# Side-chain replacements in a nanobody modelled against a DUF7793 protein

The target was a DUF7793 domain-containing protein from Chitinimonas.

Target sequence: MQNTPYPLVWLGDEGILRIDYGRNPRIDLAAISSANAQHRALSLTPRPVLIRGEGTLTSTSEAEAFSISAPVCAITTAVALMQPNLAARLAVKLYLIYHRPPYPCQAFDDEAQALAWLSQYLPAMPENTAGG

Starting nanobody (numbered sequentially, not by an antibody scheme): EVQLQESGGGLVQAGGSLRLSCAASGRTSSLSEMGWFRQAPGKEREFVAEIFWRSGRTYYADSVKGRFTISRDNAKNTVYLQMNSLKPEDTAVYYCAAVLRYSRTGPYWGQGTQVTVSS

Predicted complex (target, then binder):
């Protein structure tokens, strides 16, 4: 699985960054580093991020450490983790307890709710841009 | 795949105004956002303002909120930065930046335009 076309990364028109690790992902350091590099290439400023994968999700300790490291934190304002099934829910819960990411980070089973939550971490447009 | 050309820099007295322009050319059909960064001598490049190409949503650094306005002309693939109430601290080379929706070779940068604010 090390040569999959994943992760797929794109920036939505509203400014939320999407990362799709595919089906039954094994998120190792190479995968999360690729996602981080793509994120940096696709946005000018830090972004809230939606992360998804389907089926059984696993990750390595190196990838988990990278997820809370400076390269990730520098470009990330918040993370929503999709957890569409019980196994994914448990994995995400353990990750959050153990690593306690320094950015807002929350699990969701509904994408519309995840996107709504992430939208609060987009920068607000100033109502008065002319001095005041 | 995308080339950026800044213009409009120059010397201005404190309290004055300047307008910067940045025209994008090349594969511009997938522009996602454009923005402005600046770099003063001996300092790191810092964010100034950005605009999302399709929605028009804008964001600003705290240091320029209320004084600078970013806008765009989609038909000309051009972004503008209106800089009012300029201060000596705004002196820097201003760089235009762009990213594409699907390209992973960005961000793309212009060569920069000098803005000098005299006291």
């Amino acid at each position: 699985m090390q040569n999959t076309p994943y992760p797929l990364v794109w920036l939505g028109d509203e400014g939320i960054l999407r990362i799709d690790y595919g089906r039954n992902p094994r998120i190792d350091l190479a995968a999360i580093s690729s996602a981080n590099a793509q994120h940096r290439a696709l946005s000018l400023t830090p972004r809230p991020v939606l992360i998804r994968g389907e089926g059984t999700l696993t990750s390595t300790s190196e990838a988990e450490a990278f997820s809370i490291s400076a390269p990730v934190c520098a470009i990330t304002t918040a993370v929503a983790l999709m957890q569409p099934n019980l196994a994914a829910r448990l994995a995400v819960k353990l990750y959050l307890i153990y690593h306690r990411p320094p950015y807002p980070c929350q699990a969701f089973d509904d994408e519309a709710q995840a996107l709504a939550w992430l939208s609060q971490y987009l920068p607000a447009m100033p109502e008065n841009t002319a001095g005041g | 795949e995308v080339q950026l050309q800044e213009s409009g820099g120059g010397l201005v007295q404190a309290g004055g105004s300047l307008r910067l322009s940045c025209a994008a050319s090349g594969r511009t059909s997938s522009l996602s956002e454009m923005g402005w960064f600046r770099q003063a001598p001996g300092k790191e490049r810092e964010f100034v303002a950005e605009i999302f190409w399709r929605s028009g949503r804008t964001y600003y650094a705290d240091s320029v909120k209320g004084r600078f306005t970013i806008s765009r002309d989609n038909a000309k693939n051009t972004v503008y930065l209106q800089m009012n109430s300029l201060k000596p601290e705004d002196t820097a080379v201003y760089y235009c930046a762009a990213v594409l929706r699907y390209s992973r070779t960005g961000p793309y940068w212009g060569q920069g335009t000098q803005v000098t604010v005299s006291s």

All structures and outcomes described here were computed, and none reflects a measured affinity.

## G106I

The first mutant put isoleucine in place of the nanobody's G106, a CDR3 residue that only grazed A41 in a target helix. The modelled interaction got much weaker, and the starting design remained the current lead. The mutant could not be placed reliably on the target. A branched side chain may not have fitted so near the helix, or the loop may have needed the backbone freedom of glycine.

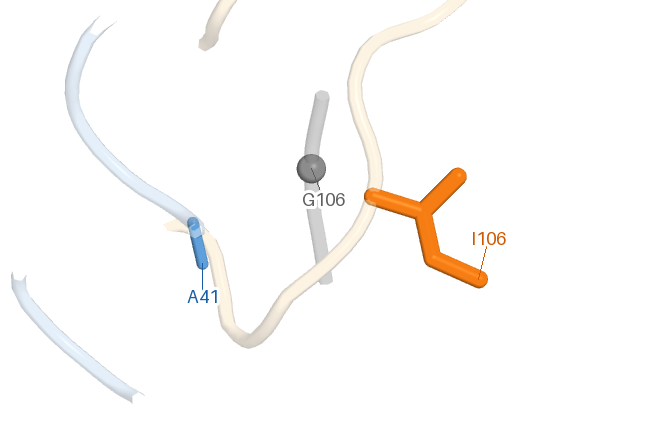
G106I beside target A41, with the old side chain in gray, the new one in orange and target residues in blue. Each close-up shows one of several predicted models, with close polar atoms joined by dashes; some don't hold up in repeat predictions, and the text doesn't count them.

## V99I

V99, also in CDR3, rested against target L42, S43 and L44, where the helix gives way to a loop. Replacing it with isoleucine made the nanobody far less likely to bind, by the model, and valine stayed. No dependable binding geometry emerged. Both residues are hydrophobic and β-branched, which suggests that the site had no room for an extra methylene group.

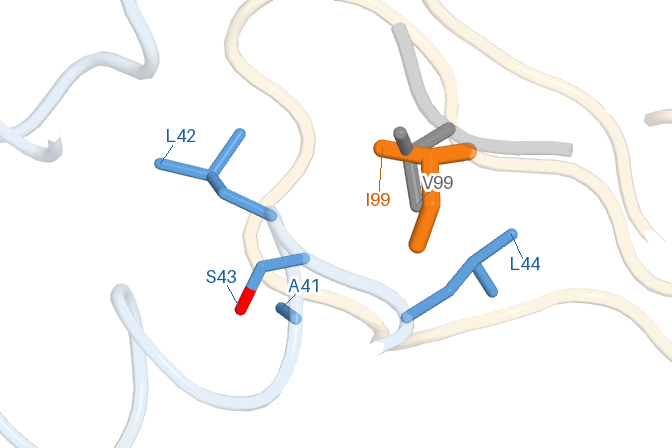
V99I with target A41, L42, S43 and L44.

## E50P

In CDR2, E50 lay against target T45, hydrogen-bonded to it and formed a salt bridge with target R47. Its replacement by proline came out about level in the prediction and was not adopted. P50 lost the polar interactions and merely brushed T45. Elsewhere, the nanobody's R57 gained contact with target L122 and its Y102 with target W10, while its F52 lost contact with target L11. Either the new contacts offset the losses, or the glutamate's bonds were worth less than they appeared.

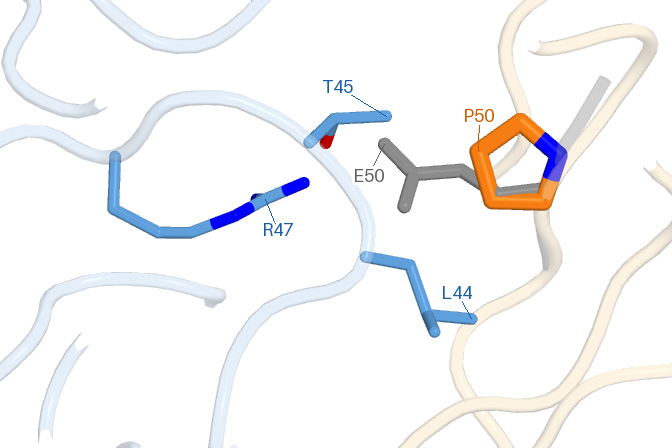
E50P with target L44, T45 and R47.

## S32T

This mutant exchanged CDR1 residue S32, at the fringe of target L11, for threonine. It fell far behind in the prediction and was set aside. Its position on the target was uncertain, and the faint original contact does not explain so large an effect. The added methyl group may have disturbed the shape of CDR1.

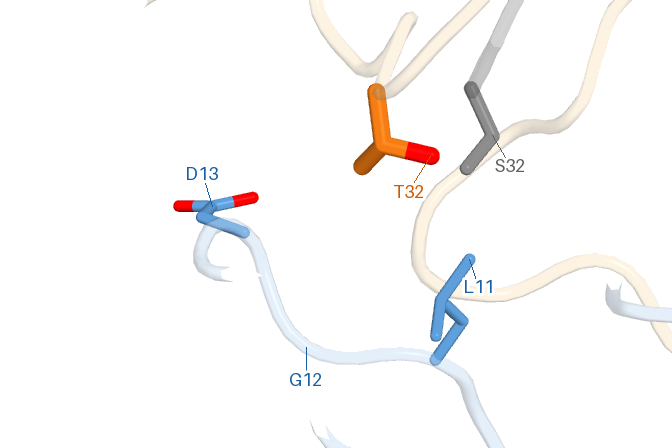
S32T with target L11, G12 and D13.

## F52Y

The ring of F52 in CDR2 sat against target L11, G15 and R47. With tyrosine there, the modelled interface deteriorated sharply, so the current lead was unchanged. The model found no convincing arrangement of the complex. Tyrosine adds only a hydroxyl group, which may have been crowded against the target or buried without a hydrogen-bond partner.

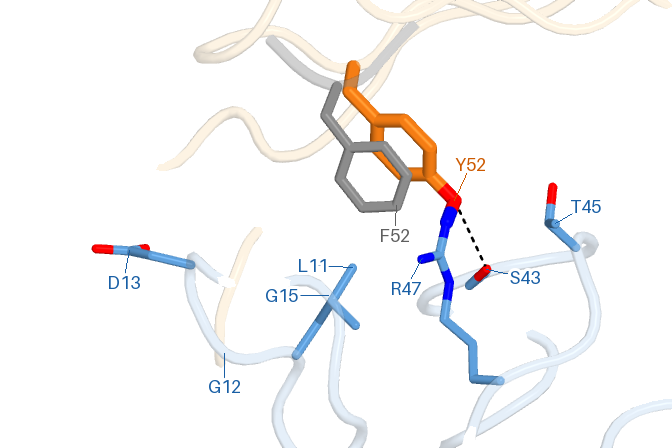
F52Y with nearby target residues, including L11, G15 and R47.

## F52L

The same phenylalanine, with its contacts to target L11, G15 and R47, was next replaced by leucine. Predicted affinity was lower, and phenylalanine was retained. L52 only skimmed the target from L11 to G15 and at R47, although the nanobody's E33 picked up a contact with target S43. Hydrophobicity alone seemed insufficient: a flat ring can probably lie closer to a glycine-containing surface than a smaller, branched side chain can.

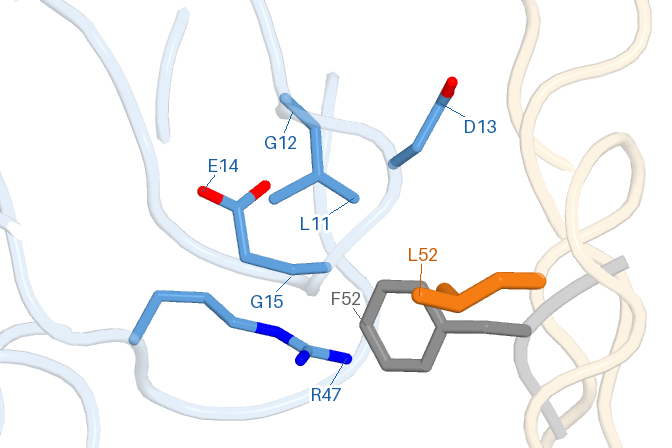
F52L with target L11 through G15 and R47.

## G106Y

Tyrosine was substituted for G106, the CDR3 glycine just within reach of target A41. The mutant was much less likely to bind, by the model, and went no further. As with isoleucine, no trustworthy complex was obtained. That aromatic and aliphatic side chains fared alike pointed to a need for space or flexibility here.

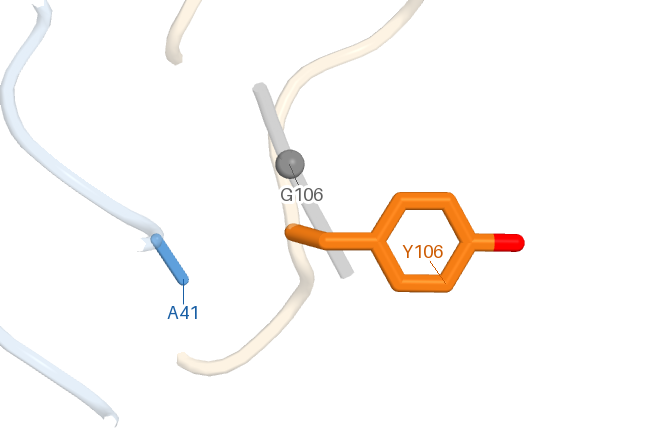
G106Y beside target A41.

## E50H

Histidine took the place of E50, the nanobody's partner for target T45 and R47. The modelled interaction got weaker, and glutamate was kept. The mutant had no well-defined placement. Loss of the salt bridge was unlikely to be the whole cause, since proline had lost it without a net penalty. The bulkier imidazole ring may have fitted poorly beside T45 and R47.

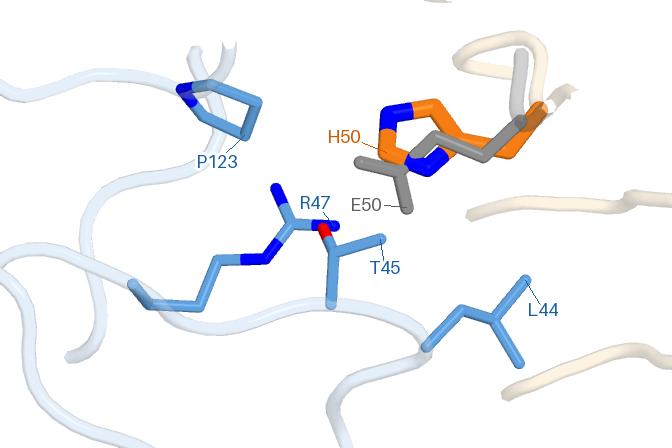
E50H with target L44, T45, R47 and P123.

## Y102G

Y102 in CDR3, which had no consistent contact with the target, was replaced by glycine. This mutant came out ahead in the prediction and became the current lead. G102 made only glancing contact with target L42, too little to account for the gain. Removing a large ring with no steady partner, or loosening the backbone, may have helped CDR3 settle against the helix.

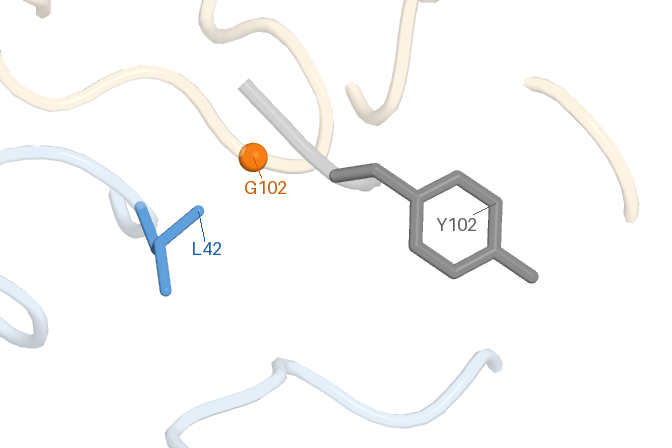
Y102G beside target L42.

## E33A

On the Y102G background, alanine replaced E33, a CDR1 residue that leaned on target L44 and hydrogen-bonded to its backbone. The modelled interface improved greatly, and the current lead now carried E33A/Y102G. A33 scarcely reached L44, but the nanobody's E50 now lay against that leucine. A plausible reading is that holding a carboxylate beside a hydrophobic side chain had cost more than the hydrogen bond returned. Alanine may also have left L44 more room to seat itself.

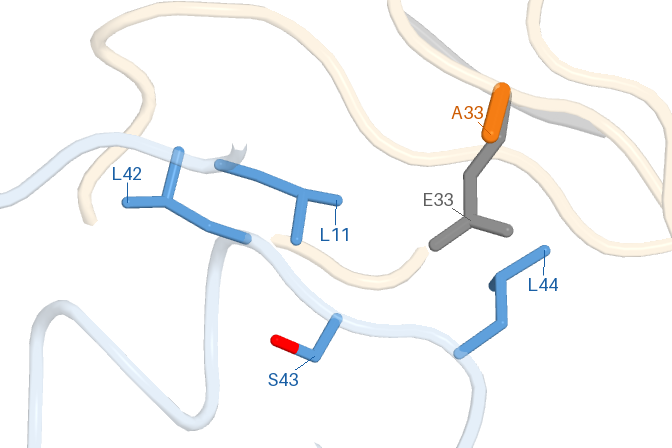
E33A with target L11, L42, S43 and L44.

## G106W

In the new current lead, G106 lightly touched target R40 and A41. Replacing it with tryptophan gave a far lower predicted affinity, and glycine again stayed. The model could not settle on a bound structure. Even with changes elsewhere in the nanobody, the position evidently did not accommodate bulk.

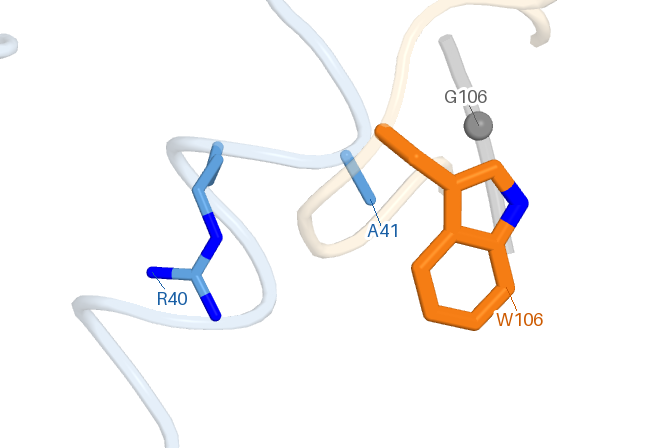
G106W laid onto the earlier design's pose, with target R40 and A41.

## S55T

S55 in CDR2 hydrogen-bonded to the backbone of target D13. The threonine mutant left the modelled interaction essentially unchanged and was not carried forward. T55 rested against D13 without that hydrogen bond. The added nonpolar contact may have roughly compensated for the lost polar one.

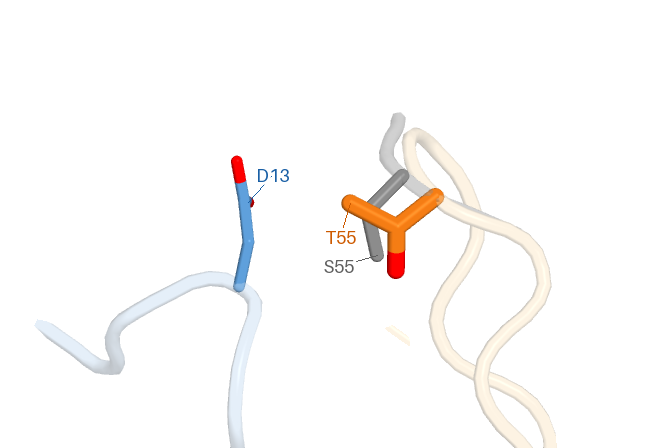
S55T beside target D13.

## P107T

P107 in CDR3, nestled against target A41 and L44, was changed to threonine. The mutant was less likely to bind, by the model, so proline remained. T107 had only loose contact with target A41, S43 and L44, and the nanobody's A97 lost its contact with L44 as well. Proline probably both supplied a nonpolar surface and held the base of the loop in shape around the leucine.

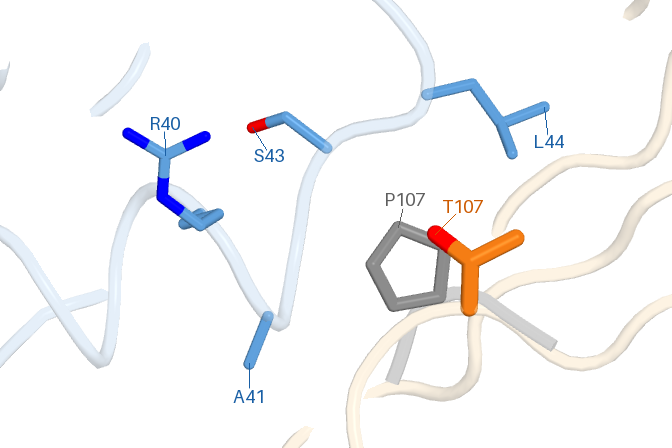
P107T with target R40, A41, S43 and L44.

## F52W

In the current lead, F52 lay against target L11, D13 and G15. Its replacement by tryptophan came out behind in the prediction and was dropped. W52 contacted target E14, G15 and R47 instead. Hydrogen bonds from the nanobody's S55 to the D13 backbone and from its Y59 to the E14 backbone disappeared. The larger ring probably displaced CDR2 from this target loop. Together with the tyrosine and leucine results, this suggested a site closely matched to phenylalanine.

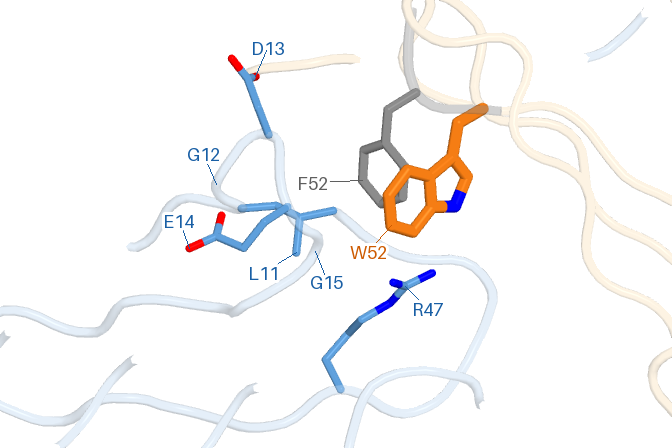
F52W with target L11 through G15 and R47.

## S103N

Asparagine replaced S103, a CDR3 residue in marginal contact with target A41 and L42. The modelled interaction got much weaker, and the current lead stood. N103 had the same faint contacts, so they offer no explanation. An effect on the conformation of CDR3 is possible but was not shown.

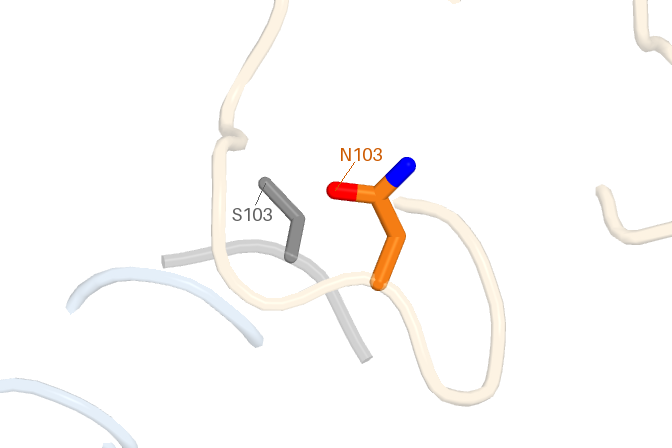
S103N, with no target residue close enough to be drawn.

## The resulting design

The best design overall was E33A/Y102G. It came out far ahead of the starting nanobody in the prediction, and its interface was modelled with confidence.

Final sequence: EVQLQESGGGLVQAGGSLRLSCAASGRTSSLSAMGWFRQAPGKEREFVAEIFWRSGRTYYADSVKGRFTISRDNAKNTVYLQMNSLKPEDTAVYYCAAVLRGSRTGPYWGQGTQVTVSS

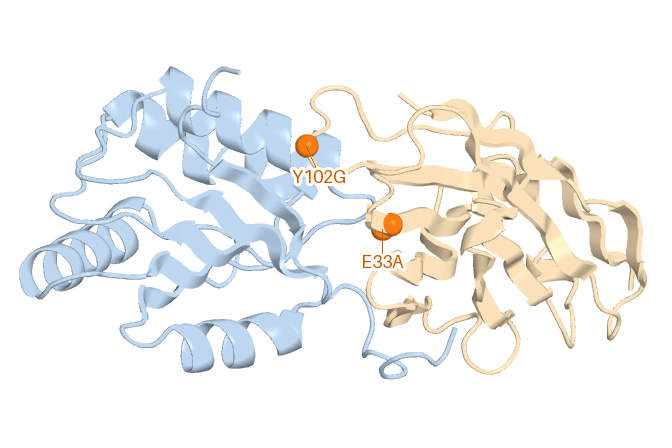
The whole final complex, with the target in pale blue, the nanobody in pale orange and the side chains that differ from the start as orange spheres.

## What the predictions favor

The interface centered on target L44, which was surrounded by the nanobody's F37, E50, A97, V99 and P107, with framework F47 against neighboring T45. The predictions favor a snug, largely nonpolar setting for this leucine: valine at 99, proline at 107 and alanine rather than glutamate at 33, even at the price of a hydrogen bond. At 50, glutamate pairs with target R47, though proline did about as well and histidine fared worse.

A second patch lay along target L11 to G15. Here the predictions favor phenylalanine at nanobody position 52 over smaller, larger or more polar alternatives. Nearby, the nanobody's S55 and Y59 hydrogen-bonded to the backbone of target D13 and E14, and threonine was an equivalent choice at 55.

Beside the target helix, where the nanobody's R104 met Q38, the predictions favor keeping CDR3 residues small, with glycine at 102 and 106 and serine at 103. The main thing to avoid is added bulk: large side chains at 106, and even the modest enlargements S32T, F52Y, V99I and S103N, all carried heavy predicted penalties.